The target is the SUKH-3 immunity protein of a toxin-antitoxin system from Comamonas.

Target sequence: MLNFESPVVIELLQARGWTPQREVAIPVPVQSALGRQPSLATHPAVAALQNLAGLHIGQVGKGRECASSDIEFDWLEACFTGEDADDALLSWEQRLHTRLIAVAEVHHAHGQLLMAGDGRCFSWSFVGMSFEGENIQQALEHLLLGIRSRPMLEPGQSSTQLYGTLYKAGDPEIYPC

Starting minibinder sequence: SGGGNLNPAEEAEFMRKYNEAIETLKRLKKEAMLAGNKAKVKTAKLLIPQLGKILMARDTKAIDEFAKDVAELEKQ

Backbone model:
């Protein structure tokens, strides 16, 4: 069961047939991939995908504070998150002290929505990593409505850009890690 | 932002080409993931950021050349 508070998020989900009790059968190829990654089976990304997988909601457009996003939830993103030996992702996992699991494509597939083991959500793309919320509910509201994310710094960076704004180390908007 | 270099007809044609490219890349990535083809998944993941940069610039020449990269990946 998964519940949301934002009326706009609920409307977008319900338009695609979503209910709080939605359950998605895990495809056989996905079951095999999960068996090869035991740590994935206990991660909160699995519970989120059992409710959300297969839904494609929202659209890229003008948002409230920044560009809004579409979100396409897909079991394959979760199963392939760690198998590519992606050094940048491993570095983020070490710094955040958590396994990061992709649950969706965002921004017209140019980015990924990642979940941490405690439910925190991040968006990750070629422009960097951003904190989207303490849970999936906040993350969907931020992405679908275009509410500004908190930028994050790579190791050794003194600044980063997000939605055309420059942020420097020490700025209160920077997500600490 | 709203200061693009393309007239409405050019913008529509660019967006058609962009949408075709990104939808093809998404499909190829997912098909490669299901097939266990890690090299093809990696190539698709490298091409997606390149297409993002082409979109941001509205680069009409680059989008046409990029279609060849997508076709090459599809043959892999």
């Amino acid at each position: 069961m998964l519940n949301f508070e934002s009326p706009v998020v609920i409307e977008l989900l319900q338009a695609r047939g979503w209910t709080p009790q939605r359950e998605v059968a895990i495809p056989v190829p996905v079951q095999s991939a999960l068996g090869r990654q035991p740590s994935l089976a206990t991660h909160p990304a699995v519970a989120a995908l059992q409710n959300l997988a297969g839904l494609h909601i929202g659209q890229v457009g003008k948002g409230r504070e920044c560009a809004s996003s579409d979100i396409e939830f897909d079991w394959l993103e979760a199963c392939f998150t760690g198998e590519d030996a992606d050094d940048a992702l491993l570095s983020w996992e070490q710094r955040l002290h958590t396994r990061l699991i992709a649950v969706a494509e965002v921004h017209h597939a140019h980015g990924q929505l990642l979940m941490a083991g405690d439910g925190r959500c991040f968006s990750w793309s070629f422009v960097g990593m951003s904190f989207e919320g303490e849970n999936i509910q906040q993350a969907l509201e931020h992405l679908l409505l275009g509410i500004r994310s908190r930028p994050m710094l790579e190791p050794g960076q003194s600044s980063t850009q997000l939605y055309g704004t420059l942020y420097k180390a020490g700025d209160p908007e920077i997500y600490p890690c | 932002s709203g200061g693009g270099n393309l007239n409405p007809a050019e913008e529509a044609e660019f967006m058609r080409k962009y949408n075709e490219a990104i939808e093809t890349l998404k499909r190829l990535k997912k098909e490669a993931m299901l097939a266990g083809n890690k090299a093809k998944v990696k190539t698709a993941k490298l091409l997606i950021p390149q297409l993002g940069k082409i979109l941001m610039a509205r680069d009409t020449k680059a989008i046409d050349e990029f279609a060849k990269d997508v076709a090459e990946l599809e043959k892999q």

Every structure here was computed, and each reported effect rests on a model's assessment of the predicted interface, not on measurement.

## Variant 1: Lys53Leu

Lys53Leu, in the binder's second helix, was predicted to be neutral. The lysine had rested against Phe126, in a target loop, and leucine did the same. Both side chains offer hydrocarbon to an aromatic ring, which suggests that the charge mattered little here. The starting sequence remained the working design.

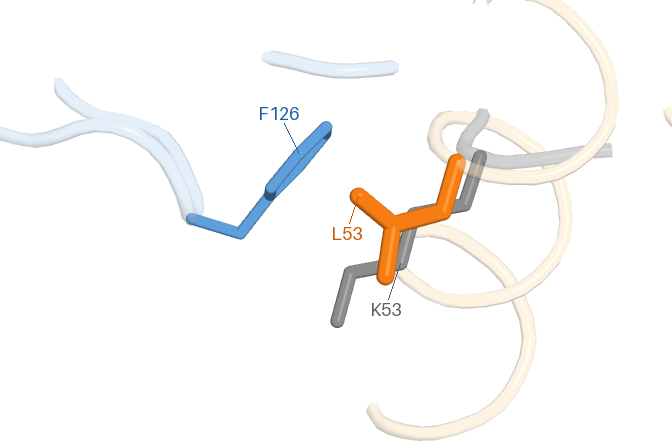
Lys53Leu beside target Phe126, with the old side chain in gray, the new one in orange and target residues in blue. In every panel, a dashed line is a polar contact in that particular model; a bond that most other predictions lack is treated as absent in the text.

## Variant 2: Met33Phe

Met33Phe, in the first helix, was expected to give a weaker binder. Methionine had lain against Leu76 and Phe80 on a target helix, and phenylalanine kept both contacts while adding Cys79. However, binder Leu34 lost target Leu76, and binder Ile48 lost target His110. The rigid ring may have fitted locally at its neighbors' expense, and it was not kept.

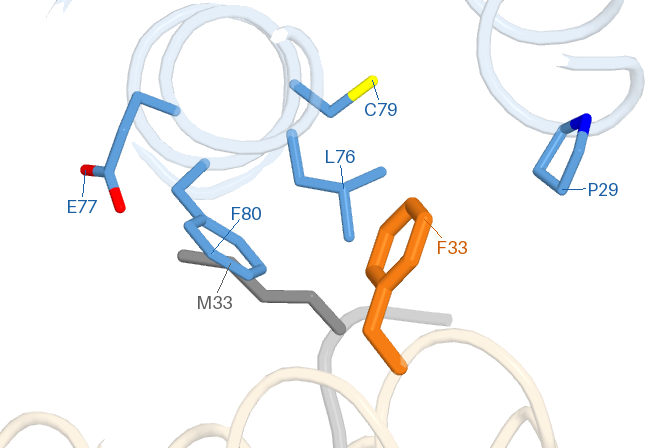
Met33Phe with target Leu76, Glu77, Cys79 and Phe80.

## Variant 3: Leu34Ala

The next change along the first helix, Leu34Ala, was predicted to be harmless. Leucine had packed against target Leu76, which alanine only grazed, while binder Met33 gained a contact with target Glu77. A large hydrophobic side chain therefore seemed dispensable at position 34. With no advantage to alanine, the working design stayed as it was.

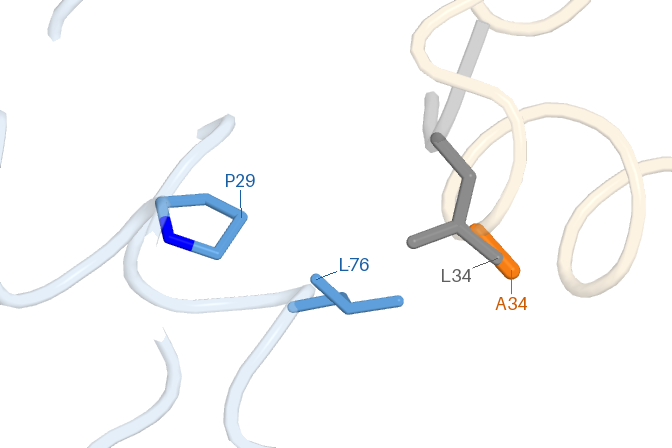
Leu34Ala near target Pro29 and Leu76.

## Variant 4: Met56Leu

Met56Leu, in the second helix, was predicted to be neutral. Leucine took over methionine's contact with target Phe126. The two are nonpolar and similar in size, and this loop apparently accepted either shape. Methionine stayed.

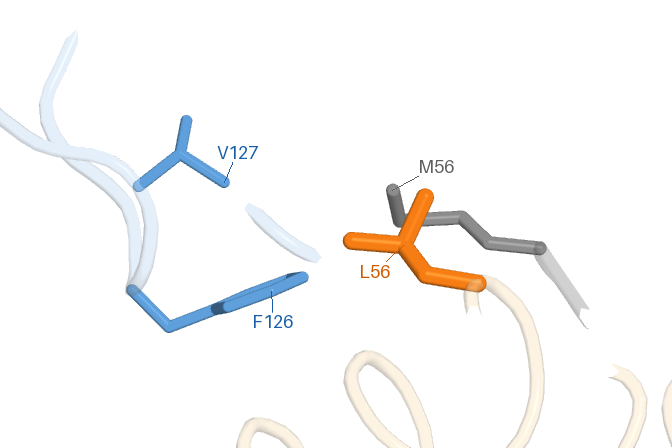
Met56Leu beside target Phe126 and Val127.

## Variant 5: Val41His

Val41His, also in the second helix, was predicted to be deleterious and was dropped. Neither valine nor histidine made a consistent contact with the target, so the contacts did not explain the result.

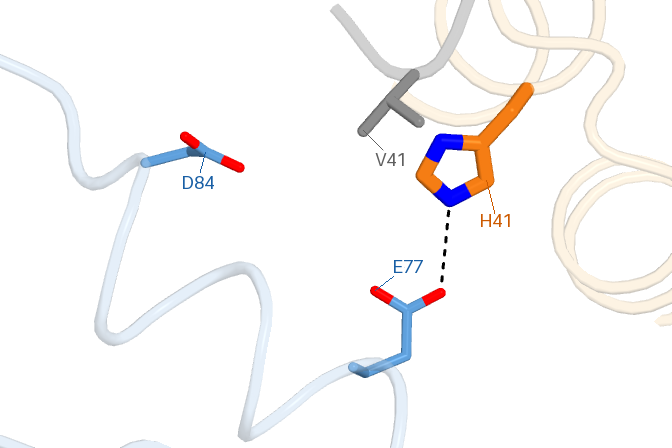
Val41His with target Glu77 and Asp84.

## Variant 6: Lys26Arg + Leu51Phe

With one change in each helix, Lys26Arg + Leu51Phe was expected to be a weaker binder. Arginine retained the lysine's salt bridge to target Glu72 and its packing against Ala109, and added a bridge to Glu105. Phenylalanine, like leucine, lay against target His110.

Nearby, binder Ile48 lost both its backbone hydrogen bond and its packing with His110, and binder Pro49 lost target Phe126. The bulkier ring may have displaced the second helix, but neither change was tested alone, so the cost could not be assigned. Both were discarded.

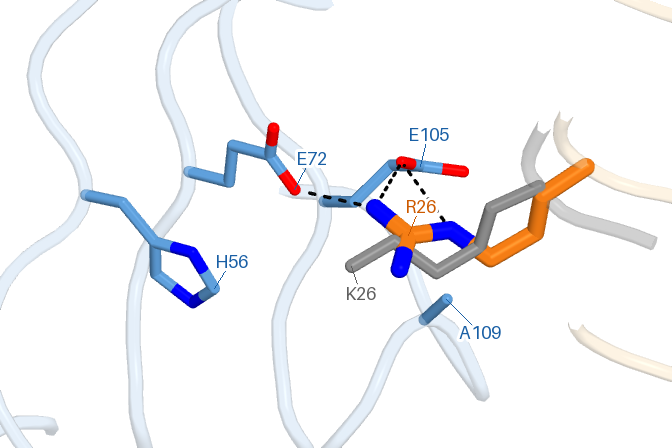
Lys26Arg with target His56, Glu72, Glu105 and Ala109.

## Variant 7: Lys29Gly

Lys29Gly, in the first helix, was predicted to be severely deleterious. The lysine had formed salt bridges with two target carboxylates, Glu77 on a helix and Glu105 on a strand. With glycine, the binder could not be placed reliably on the target. Glycine both removes the side chain and tends to destabilize helices, so this variant alone could not distinguish the two effects.

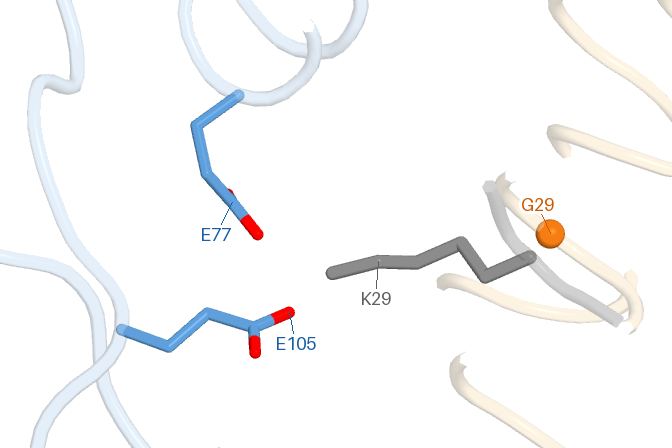
Lys29Gly with target Glu77 and Glu105.

## Variant 8: Lys29Glu

Lys29Glu was expected to make a far weaker binder, and again no dependable binding arrangement emerged. Glutamate suits a helix well, but it put a negative charge where lysine had joined target Glu77 and Glu105. Repulsion probably compounded the loss of the salt bridges.

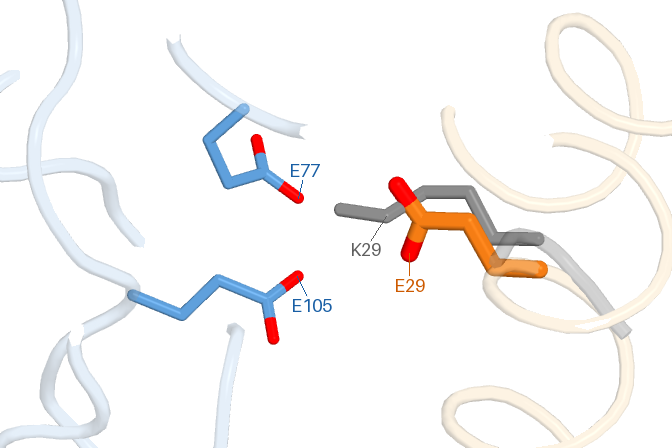
Lys29Glu with target Glu77 and Glu105.

## Variant 9: Lys29Gln

Lys29Gln was predicted to be very harmful, and it too left the binder's placement uncertain. Glutamine is helix-compatible, uncharged and able to donate hydrogen bonds, yet it did not substitute for the lysine between target Glu77 and Glu105. Together, the three replacements suggested a need for positive charge on a long side chain. The working design kept Lys29.

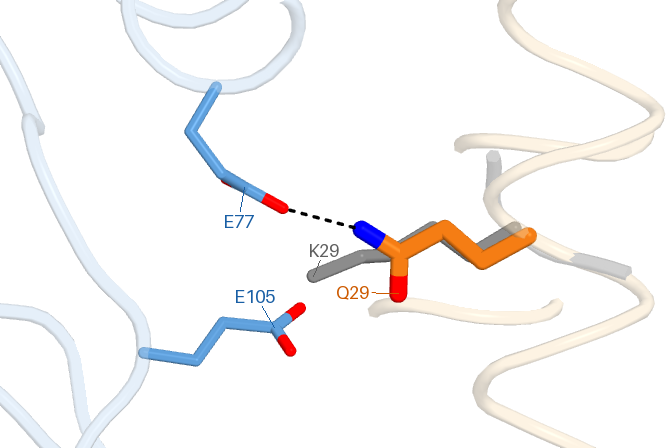
Lys29Gln with target Glu77 and Glu105.

## Variant 10: Lys30Asn

At the neighboring position, Lys30Asn was expected to yield a much weaker binder. Lys30 had formed salt bridges with target Glu72, Asp74 and Glu105, whereas asparagine held no lasting contact. A short, neutral amide presumably lacked both the reach and the charge for this acidic cluster. The lysine was retained.

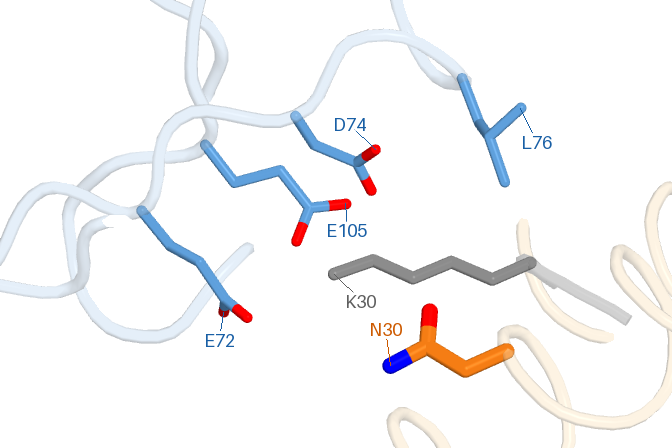
Lys30Asn with target Glu72, Asp74, Leu76 and Glu105.

## Variant 11: Met33Arg

Met33Arg was predicted to be beneficial. Arginine gave up methionine's contact with target Leu76, but still lay against Phe80 and formed salt bridges with Glu77 and Glu83. Binder Lys45 also gained a bridge to Glu83, while binder Lys30 lost its bridge to target Glu72.

Arginine combines a hydrocarbon stem with a charged tip, which plausibly suited a target helix bearing both aromatic and acidic residues. This variant became the working design.

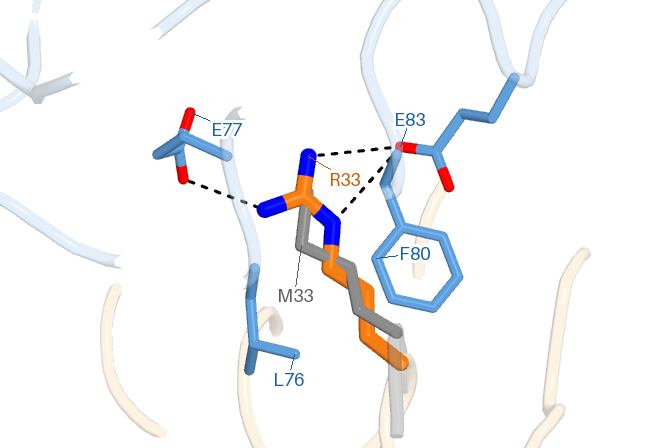
Met33Arg with target Leu76, Glu77, Phe80 and Glu83.

## Variant 12: Lys29Asn

Introduced alongside Arg33, Lys29Asn was predicted to be strongly deleterious. The salt bridges to target Glu77 and Glu105 gave way to a marginal contact with Glu105, and the binder shifted on the target. Binder Lys26 lost Glu72, and binder Lys30 exchanged its contacts with Asp74 and Leu76 for a bridge to Glu72. Binder Arg33 gained packing against Glu77.

The extra positive charge at 33 evidently could not stand in for Lys29, which seemed to hold the first helix in position. The change was discarded.

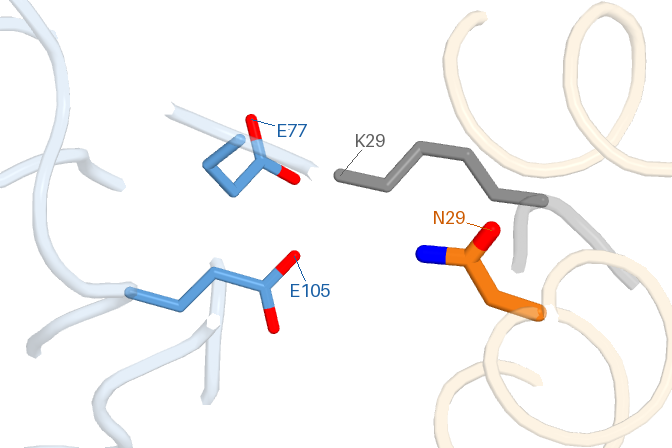
Lys29Asn with target Glu77 and Glu105.

## Variant 13: Tyr18Ser + Arg33Met

Tyr18Ser + Arg33Met, both in the first helix, was expected to be a stronger binder and became the working design. Tyrosine had hydrogen-bonded to and packed against target His110, while serine made no persistent contact. The restored methionine lay against target Leu76 and Phe80, without arginine's salt bridges.

Binder Lys45 lost its bridges to target Glu83 and Asp84, and binder Ile48 lost its backbone hydrogen bond to His110. In exchange, binder Ile22 gained packing against target Ala109 and His110, and binder Val41 reached Phe80.

This sequence differed from the start only by Tyr18Ser, yet it surpassed a design that had already improved on the start. Serine therefore appeared favorable in the presence of Met33, perhaps because removing the large ring let Ile22 settle against the target.

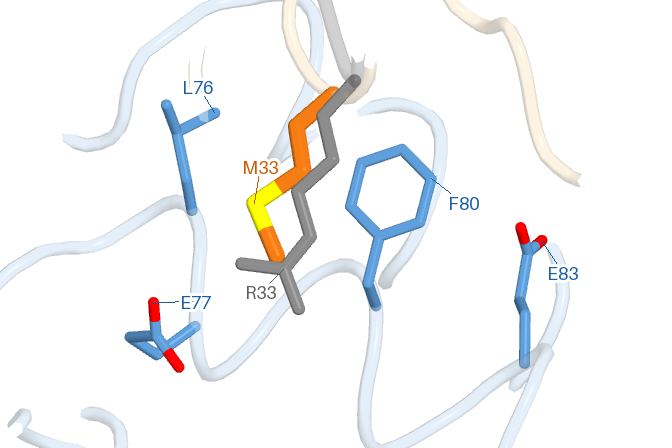
Arg33Met with target Leu76, Glu77, Phe80 and Glu83.

## Variant 14: Met33Arg + Lys45Asn

The pair Met33Arg + Lys45Asn was predicted to be highly harmful and was not carried forward. Arginine kept methionine's contacts with target Leu76 and Phe80 and added packing and a salt bridge with Glu77, but this time did not bridge to Glu83. In the second helix, Lys45 had only brushed target Phe80, Thr81 and Gln112, and asparagine only brushed Asp84. Binder Lys30 lost its bridge to target Asp74, and binder Val41 lost Phe80.

Removing a positive charge near an acidic helix may have been costly, or arginine may have fitted less well once Ser18 was present. The paired changes left this open.

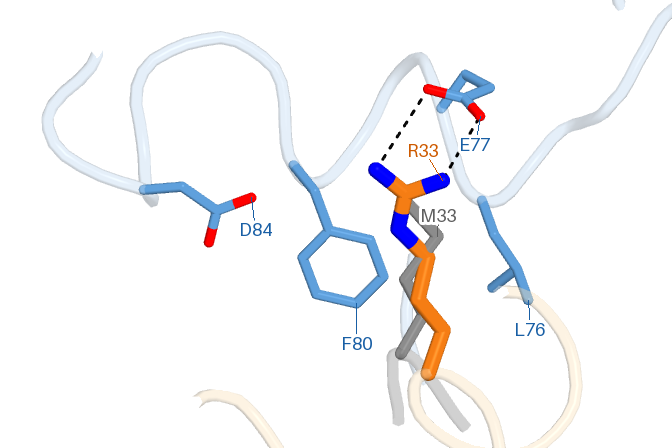
Met33Arg with target Leu76, Glu77, Phe80 and Asp84.

## Variant 15: Lys30Asn

In the Ser18 working design, Lys30Asn was expected to give a weaker binder. Salt bridges to target Asp74 and Glu105 were replaced by packing against Leu76. Binder Lys26 picked up a bridge to Glu105 but lost target Ala109, and binder Ile48 lost target His110. The penalty was smaller than in variant 10, possibly because Lys26 partly compensated. Lys30 again stayed.

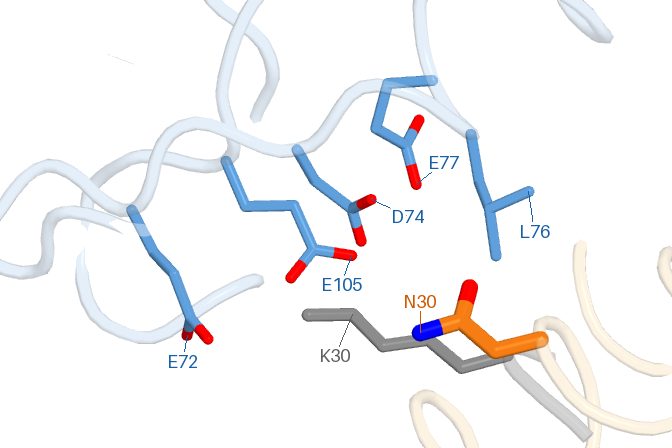
Lys30Asn with target Glu72, Asp74, Leu76, Glu77 and Glu105.

## Variant 16: Leu34Lys

Leu34Lys was predicted to be helpful and was carried forward. Lysine lay against target Leu76 as leucine had, and formed no salt bridge, so the contacts did not account for the gain. One possibility was that its hydrocarbon stem preserved the packing while its charge complemented the acidic surface nearby.

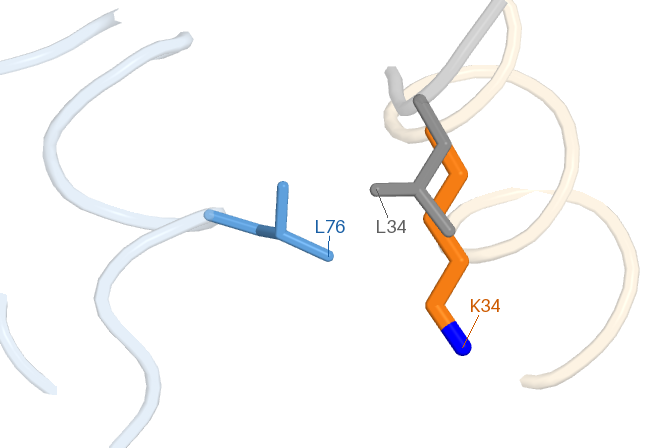
Leu34Lys beside target Leu76.

## The final design

The best design overall carried Tyr18Ser + Leu34Lys. It was expected to be a far stronger binder than the start, and its interface was modelled with confidence.

Final sequence: SGGGNLNPAEEAEFMRKSNEAIETLKRLKKEAMKAGNKAKVKTAKLLIPQLGKILMARDTKAIDEFAKDVAELEKQ

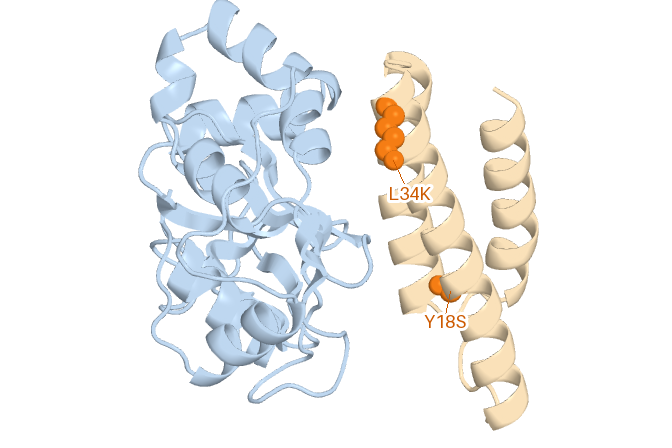
The whole final complex, with the target in pale blue, the binder in pale orange and the side chains that differ from the start as orange spheres.

## What the target wants from a binder

The predictions favored, above all, long, positively charged side chains facing the target's acidic residues. Binder Lys29, bridging Glu77 and Glu105, tolerated none of the replacements tried. Binder Lys30, which ended up paired with Asp74, was preferred to asparagine in both backgrounds, and binder Lys26 paired with Glu72. From the second helix, Lys38, Lys42 and Lys45 lay along target Glu83 and Asp84, although none was tested alone.

Against target Leu76 and Phe80, the predictions favored flexible side chains: methionine or, in one setting, arginine at binder position 33, and lysine at 34, with Val41 also touching Phe80. Near target His108, Ala109 and His110, they favored a small residue at binder position 18, with Ile22 packing against all three and Ile48 and Leu51 against His110. Target Phe126 met binder Pro49, Lys53 and Met56, and leucine served about equally well at 53 or 56.

The predictions argued against neutral or acidic residues at 29, asparagine at 30, phenylalanine at 33 and histidine at 41, as well as the pairs Lys26Arg + Leu51Phe and Met33Arg + Lys45Asn. An added contact did not ensure a predicted gain, since several changes that made one also cost contacts elsewhere along the two helices.